The target was a peptidoglycan-binding domain-containing protein from Streptomyces.

Target sequence: MSVLSEGARGPEVEDLQRRLKRSLCLCYLLGPVNGVYDRNVTRAVSSYQASRKVEGDANGVYGINTRRALEAETS

Starting nanobody, numbered sequentially along its chain: QVQLQESGGGLVQSGGSLRLSCAASRNIRDFLAIGWYRQAPGNQRELVASISSRGITDYVDSVKGRFTISRDIAENTVYLQMNSLNPEDTAVYYCKGTTLDDDEFNDYWGKGTQVTVSS

Structure prediction before any mutation:
Amino acid sequence: MSVLSEGARGPEVEDLQRRLKRSLCLCYLLGPVNGVYDRNVTRAVSSYQASRKVEGDANGVYGINTRRALEAETS
Amino acid sequence: QVQLQESGGGLVQSGGSLRLSCAASRNIRDFLAIGWYRQAPGNQRELVASISSRGITDYVDSVKGRFTISRDIAENTVYLQMNSLNPEDTAVYYCKGTTLDDDEFNDYWGKGTQVTVSS
Repeated sequence: MSVLSEGARGPEVEDLQRRLKRSLCLCYLLGPVNGVYDRNVTRAVSSYQASRKVEGDANGVYGINTRRALEAETS
Repeated sequence: QVQLQESGGGLVQSGGSLRLSCAASRNIRDFLAIGWYRQAPGNQRELVASISSRGITDYVDSVKGRFTISRDIAENTVYLQMNSLNPEDTAVYYCKGTTLDDDEFNDYWGKGTQVTVSS
């Protein structure tokens, strides 16, 4: 599983964006599903990590721990 | 067709206030969220504030305490009250709404309204 951060692009970023829009964190409801990990995605991931108390990943970086939490919530 | 129309932009001195309005052509409760993005020249369009269908608000750190998003459901309008403006708030402000129809997310953008804060 790849770690995603600002500057990443592609289908894995699209999947992240869709999951953030469906999550109960309400942190990316307006965000586009365009496959671009921009500053807005970084803020949304950071907000998700804070709201769900995700530990082990850098702030705003979609690592293994954040992915596990978000995928479990949005499966 | 869904349409979003912004108004209320303009020129204001530093420390001043403006209220932006976003009028929707459809019941604002039908949106998952409605909110505001802004784009300064040379920068990417960034989220400013949002309000969900249930009325839950979210703000980026740079505007917390200065900006307030609200809505008037009867008027199908979302507002952004912007206080304590500074030149870094200068941007085109866009209203955006997102719906979820038949498991498809649909995004709608207004045309934007210019906010210019002079020093």

None of these binders was made or assayed, and all structures and binding effects are computed predictions.

## Variant 1: Ala33→Trp

Ala33, in the binder's CDR1, rested against the target's loop residues Leu29 and Leu30. In a word, the prediction for Ala33→Trp was worse. No reliable pose emerged, but an indole ring probably needed more room than the two leucines left for a methyl group. The starting sequence remained the working design.

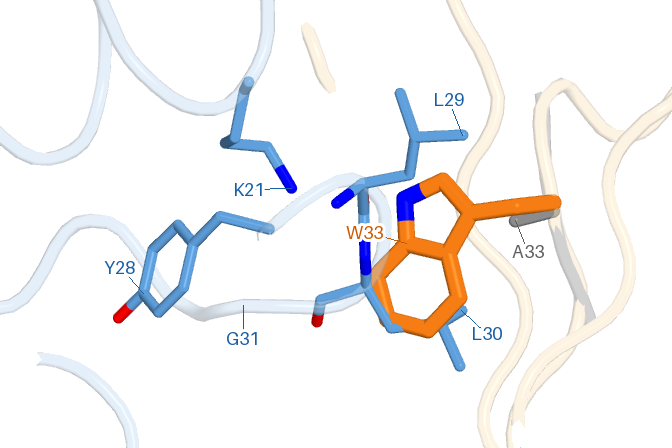
Ala33→Trp overlaid on the earlier pose, with the old side chain in gray, the new one in orange and target residues, including Leu29 and Leu30, in blue. Dashes in these pictures mark polar contacts in a single prediction; a bond that most other predictions lack is treated as absent in the text.

## Variant 2: Ala33→Met/Ile56→Lys

This variant changed the same alanine along with CDR2's Ile56, which lay against target Leu26. Ala33→Met/Ile56→Lys was predicted to make a looser binder than the working design and was set aside. The complex could not be modelled with confidence. Either crowding by methionine or a charge beside the target's leucine could have been responsible.

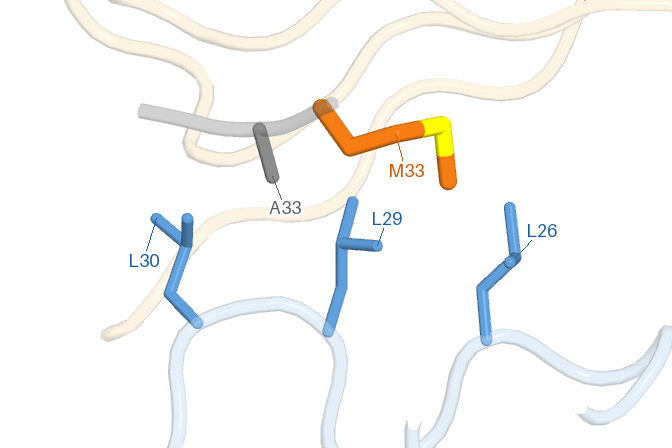
Ala33→Met with target Leu26, Leu29 and Leu30.

## Variant 3: Leu32→Ser/Gly35→Tyr

In CDR1, Leu32 grazed target Leu29 and Gly35 grazed target Leu30. The Leu32→Ser/Gly35→Tyr variant was one to drop, with poorer predicted binding. Its placement was uncertain. Tyrosine may have been too large for the glycine's space, though the loss of leucine's nonpolar surface could also have mattered.

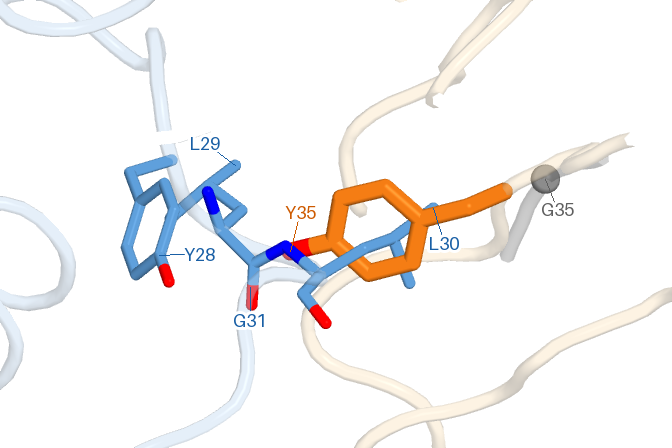
Gly35→Tyr overlaid on the earlier pose, beside target residues Tyr28 to Gly31.

## Variant 4: Gly35→Asp/Ser50→Asp

The binder's Gly35 and Ser50 both faced target Leu30, the CDR2 serine making the fuller contact. In the presence of Gly35→Asp/Ser50→Asp, modelled binding appeared diminished, and neither swap was kept. There was no dependable pose, but carboxylates are costly to strip of water, and a leucine would presumably offer them nothing in return.

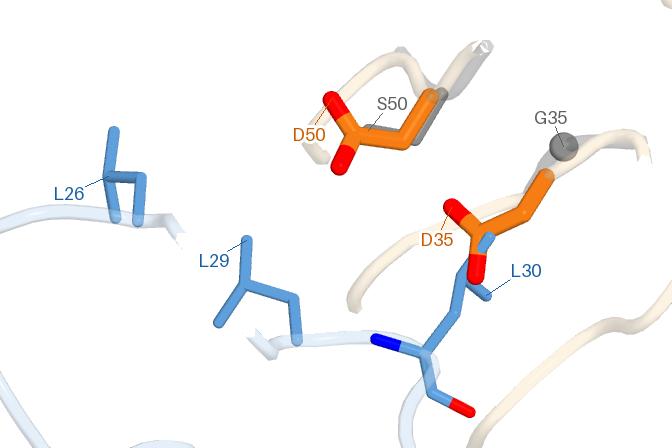
Gly35→Asp/Ser50→Asp overlaid on the earlier pose, with target Leu26, Leu29 and Leu30.

## Variant 5: Ser52→Pro/Asp58→Asn

Both CDR2 residues made only glancing contact, Ser52 with target Leu29 and Asp58 with target Leu26 and Cys27. Predicted binding after Ser52→Pro/Asp58→Asn was about the same, so the working design stood.

Pro52 settled against target Leu29, while Asn58 only brushed Leu26. The binder's Glu46 lost its salt bridge to target Arg39, and its Ser50 and Ile56 lost their packing. The gain and losses may have cancelled.

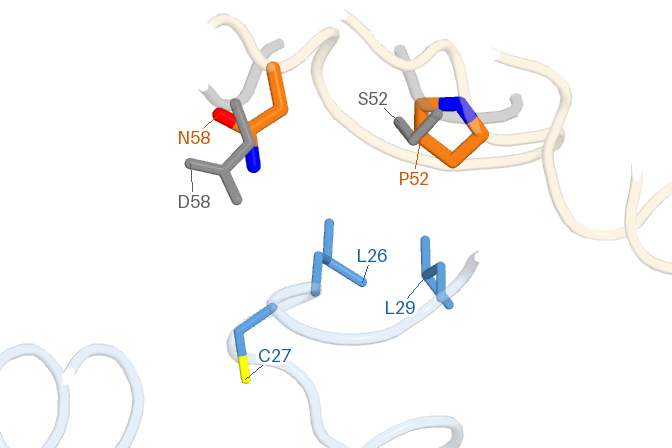
Ser52→Pro/Asp58→Asn with target Leu26, Cys27 and Leu29.

## Variant 6: Ile56→Leu/Thr98→Val

The binder's Ile56 lay against target Leu26, and Thr98, in CDR3, against target Leu30. Ile56→Leu/Thr98→Val: a better binder by prediction, and the new working design.

Val98 reached both target Leu29 and Leu30, whereas Leu56 scarcely met Leu26. The binder's Ser50 shifted from target Leu30 to Leu26, joined there by binder Asp58. The backbone of binder Asp103 gained a hydrogen bond to target Arg22, while framework Gln44 lost one to the backbone of target Arg39. Trading threonine's hydroxyl for a methyl plausibly suited the leucine pair, although neither swap was tried alone.

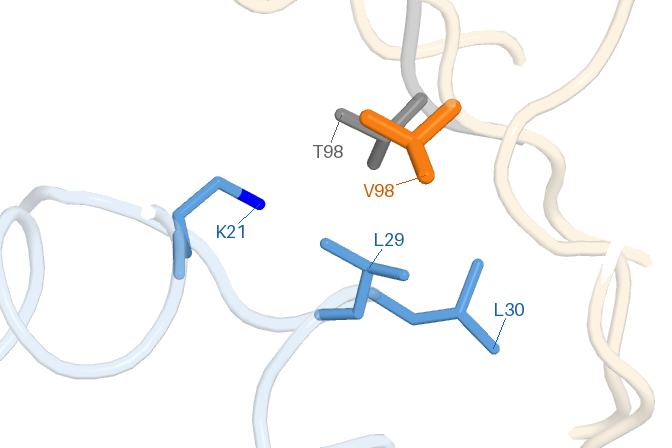
Thr98→Val with target Lys21, Leu29 and Leu30.

## Variant 7: Tyr59→Ser/Phe105→Val

CDR2's Tyr59 lightly touched target Arg43, and CDR3's Phe105 leaned on Lys21 and Arg22 in a target helix. Summed up briefly, the prediction for Tyr59→Ser/Phe105→Val was far worse, and the pair was discarded. No trustworthy pose resulted. Valine may have been too short to cover the helix's long side chains, and removing the tyrosine may have unsettled CDR2.

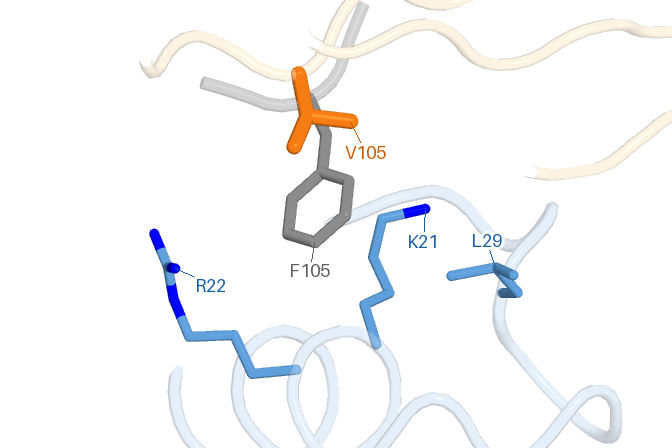
Phe105→Val overlaid on the earlier pose, with target Lys21, Arg22 and Leu29.

## Variant 8: Leu56→Phe/Val98→Pro

The binder's Leu56 skimmed target Leu26, while its Val98 covered target Leu29 and Leu30. Relative to the working design, Leu56→Phe/Val98→Pro was expected to bind far more loosely and was not adopted. Its contacts could not be assigned reliably. Proline restricts the backbone and removes an amide hydrogen, so it may have distorted CDR3, but the bulkier phenylalanine could have contributed.

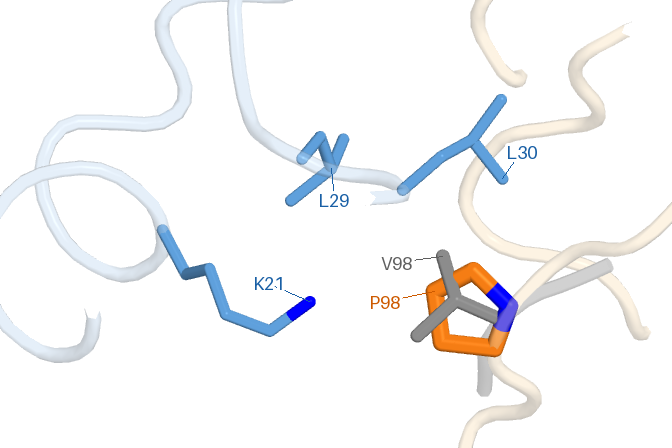
Val98→Pro overlaid on the earlier pose, with target Lys21, Leu29 and Leu30.

## Variant 9: Phe105→Trp

This swap enlarged the CDR3 ring that lay on target Lys21 and Arg22. The Phe105→Trp variant was dropped, being predicted to bind worse.

Trp105 kept target Lys21 but exchanged Arg22 for Leu29. The binder's Leu32 came off target Leu29, and its Ser50 and Asp58 came off target Leu26, the serine returning to Leu30. The larger ring seems to have shifted packing across the interface.

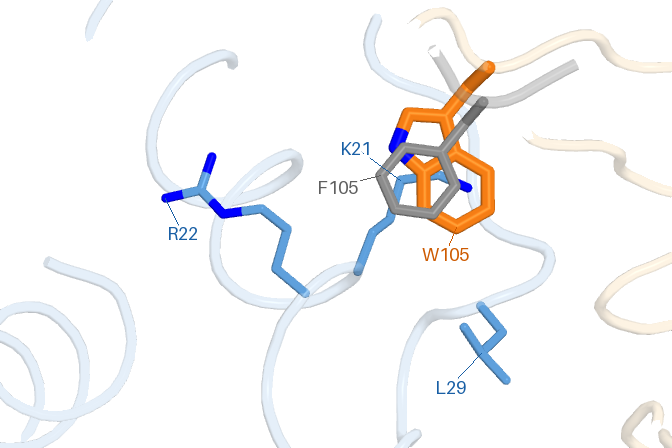
Phe105→Trp with target Lys21, Arg22 and Leu29.

## Variant 10: Ile34→Met/Ser52→Arg

CDR1's Ile34 had marginal contact with target Leu30, and the binder's Ser52 now sat against target Leu26. With Ile34→Met/Ser52→Arg present, computed binding appeared enhanced, and both swaps entered the working design.

The new residues touched what the old ones had, so local contacts did not explain the gain. Elsewhere, binder Asp107 formed a salt bridge with target Lys21, and binder Gln44 regained its bond to target Arg39. Against that, binder Lys96 came near the like charge of target Lys21, and the contacts gained by Ser50, Asp58 and Asp103 in variant 6 disappeared. The binder may have reseated slightly.

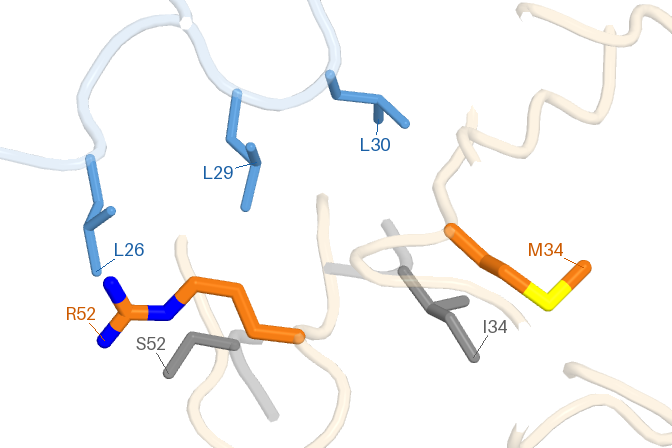
Ile34→Met/Ser52→Arg with target Leu26, Leu29 and Leu30.

## Variant 11: Gly97→Ala

Gly97, near the start of CDR3, only just reached target Leu30. Predicted binding after Gly97→Ala was far weaker, and glycine stayed. With no credible pose, contacts could not explain so large an effect from a methyl group. A change in the conformation of CDR3 was one possibility.

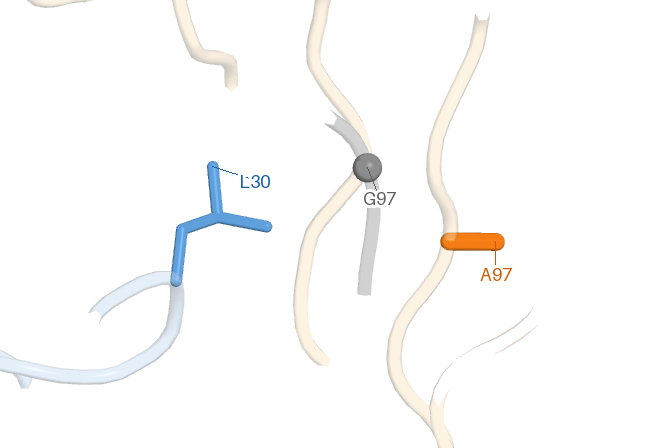
Gly97→Ala with target Leu30.

## Variant 12: Lys96→Ser/Gly97→Ser

CDR3's Lys96 pressed against target Leu30 and hydrogen-bonded to its backbone, but also sat near target Lys21. Its neighbour Gly97 grazed the same leucine. Lys96→Ser/Gly97→Ser: a better predicted binder, carried forward as the working design.

Both serines touched target Leu30 only faintly, so the gain came despite lost contacts. Relief of repulsion between the lysines was a likely contributor, though it was not isolated. Given the alanine result, Ser97 may have been accommodated through its hydroxyl or through the smaller residue next door.

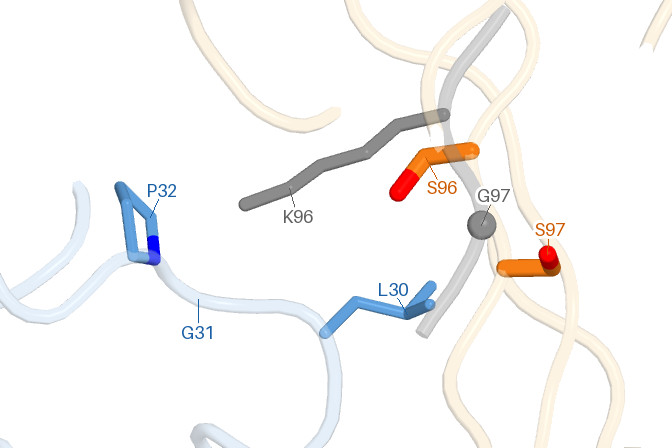
Lys96→Ser/Gly97→Ser with target Leu30, Gly31 and Pro32.

## Variant 13: Arg52→Trp

Arg52, in CDR2, rested on target Leu26. One word covered the prediction for Arg52→Trp: worse. Tryptophan met the same leucine, and the contacts gave no clear cause. A broad, rigid ring may have fitted poorly despite its hydrophobic partner. The working design kept arginine.

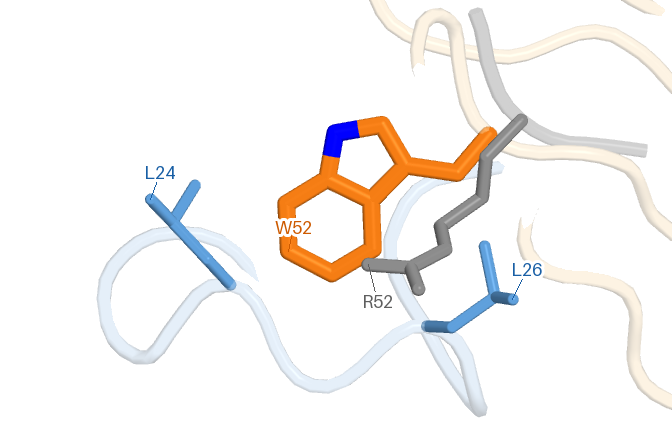
Arg52→Trp with target Leu24 and Leu26.

## Variant 14: Arg52→Ser

This swap returned the binder's arginine beside target Leu26 to the original serine. Arg52→Ser was predicted to make a tighter binder, and the result became the working design.

Ser52 still met target Leu26, and the binder's Ser50 and Asp58 rejoined it there. Framework Gln44 gained a hydrogen bond to target Asp38, although framework Tyr37 lost its bond to the backbone of target Leu30. A small residue probably let CDR2 close around the leucine. This also hinted that Met34 had supplied the gain in variant 10, though CDR3 had changed in between.

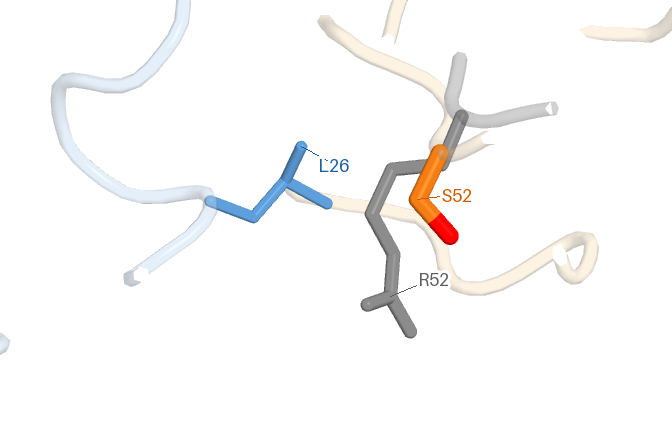
Arg52→Ser with target Leu26.

## Variant 15: Ser52→Asp/Thr57→Ser

In CDR2, Ser52 sat against target Leu26 and Thr57 skirted it. In the presence of Ser52→Asp/Thr57→Ser, predicted binding appeared reduced, and the pair was left behind. Both positions kept their contacts, but binder Gln44 lost its hydrogen bond to target Asp38. A carboxylate against leucine was a plausible cost, though the threonine swap could not be excluded.

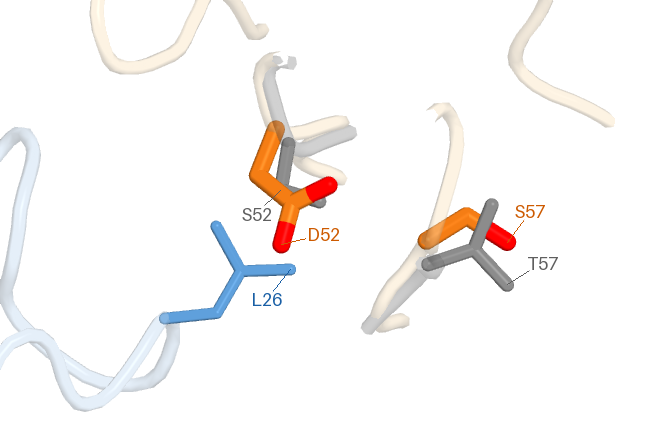
Ser52→Asp/Thr57→Ser with target Leu26.

## Variant 16: Asp58→Trp/Asp107→Tyr

CDR2's Asp58 lay against target Leu26 and by now formed a salt bridge with target Arg43, while CDR3's Asp107 paired with target Lys21. The Asp58→Trp/Asp107→Tyr variant was a clear drop, with far worse computed binding.

New contacts were plentiful. Trp58 packed against target Leu26 and Cys27 and hydrogen-bonded to target Ser47. Tyr107 covered target Leu30 and Gly31 and hydrogen-bonded to Lys21 and the Gly31 backbone. However, both aspartate salt bridges were gone, and binder Glu46 switched from target Arg39 to Arg43. Binder Tyr59 also lost its backbone bond to target Arg43, and binder Val98 left target Leu29. The added aromatic surface apparently could not make up for the disrupted charge pairing.

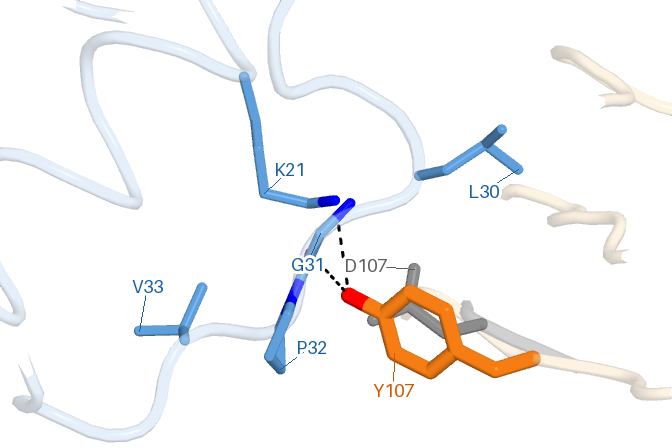
Asp107→Tyr with target Lys21, Leu30, Gly31 and Pro32.

## Variant 17: Ile51→Leu/Phe105→Leu

CDR2's Ile51 hardly reached target Leu26, while the binder's Phe105 now spanned target Lys21, Arg22 and Leu29. Modelled binding after Ile51→Leu/Phe105→Leu was weaker, leaving the working design unchanged.

Leu105 kept the same partners. In the framework, Tyr37 gained a hydrogen bond to the backbone of target Gly31, and Gln44 lost its bond to target Arg39. Leucine may have filled the site less well than a flat ring, or the swap at 51 may have nudged CDR2.

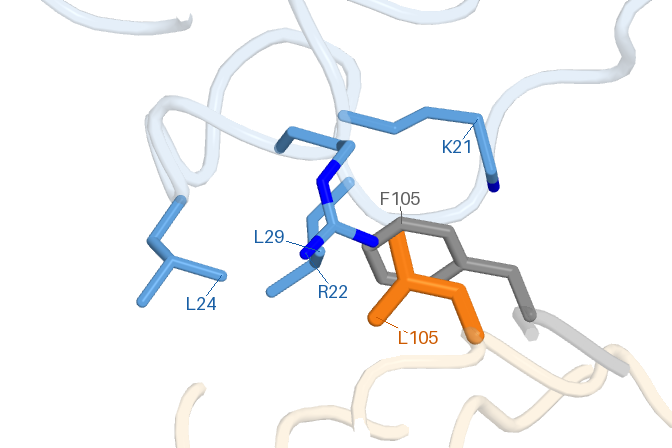
Phe105→Leu with target Lys21, Arg22, Leu24 and Leu29.

## Variant 18: Gly35→Asn/Asp107→Ser

The binder's Gly35 lay at the edge of target Leu30, and its Asp107 held the salt bridge to target Lys21. Gly35→Asn/Asp107→Ser: a far worse binder by prediction, and not retained. No convincing pose was found. Crowding at 35 and the missing charge at 107 were both plausible causes.

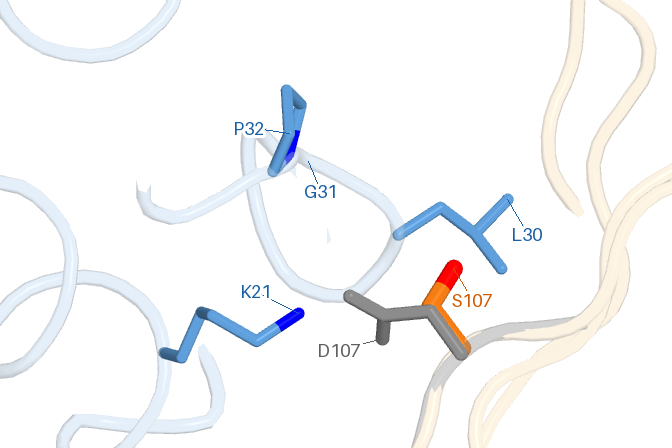
Asp107→Ser overlaid on the earlier pose, with target Lys21, Leu30, Gly31 and Pro32.

## The final design

The best design was variant 14, predicted to bind far better than the start and with a confidently modelled interface. It carried Ile34→Met/Ile56→Leu/Lys96→Ser/Gly97→Ser/Thr98→Val.

Final sequence: QVQLQESGGGLVQSGGSLRLSCAASRNIRDFLAMGWYRQAPGNQRELVASISSRGLTDYVDSVKGRFTISRDIAENTVYLQMNSLNPEDTAVYYCSSVTLDDDEFNDYWGKGTQVTVSS

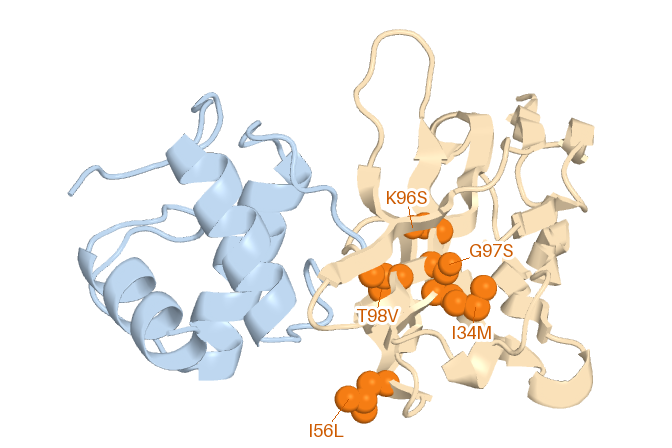
The final complex, with the target in pale blue, the binder in pale orange and side chains that differ from the start as orange spheres.

## What the target wants from a binder

The predictions favored compact, uncharged side chains around the target's loop leucines: binder Ala33 and Val98 against Leu29 and Leu30, and binder Ser50 and Ser52 against Leu26. The binder's Leu32 and Tyr37 completed this packing. At binder position 105, phenylalanine did best, spanning target Lys21, Arg22 and Leu29.

Around that patch, they favored acidic binder residues facing the target's basic ones: Glu46 with Arg39, Asp58 with Arg43, Asp103 with Arg22 and Asp107 with Lys21. The framework contributed further through Gln44 at target Asp38 and Arg39, the backbones of Arg45 and Leu47 at target Asn40, and Val60 at target Arg43, though none of these was varied.

In the binder, single swaps argued against tryptophan at 33, 52 or 105, arginine at 52, and alanine at 97 beside Lys96. Paired swaps argued less directly against replacing Gly35, placing proline at 98 or aspartate at 50 or 52, and keeping lysine at 96. They also warned against trading the salt bridges at 58 and 107 for aromatic bulk, even when that added contacts.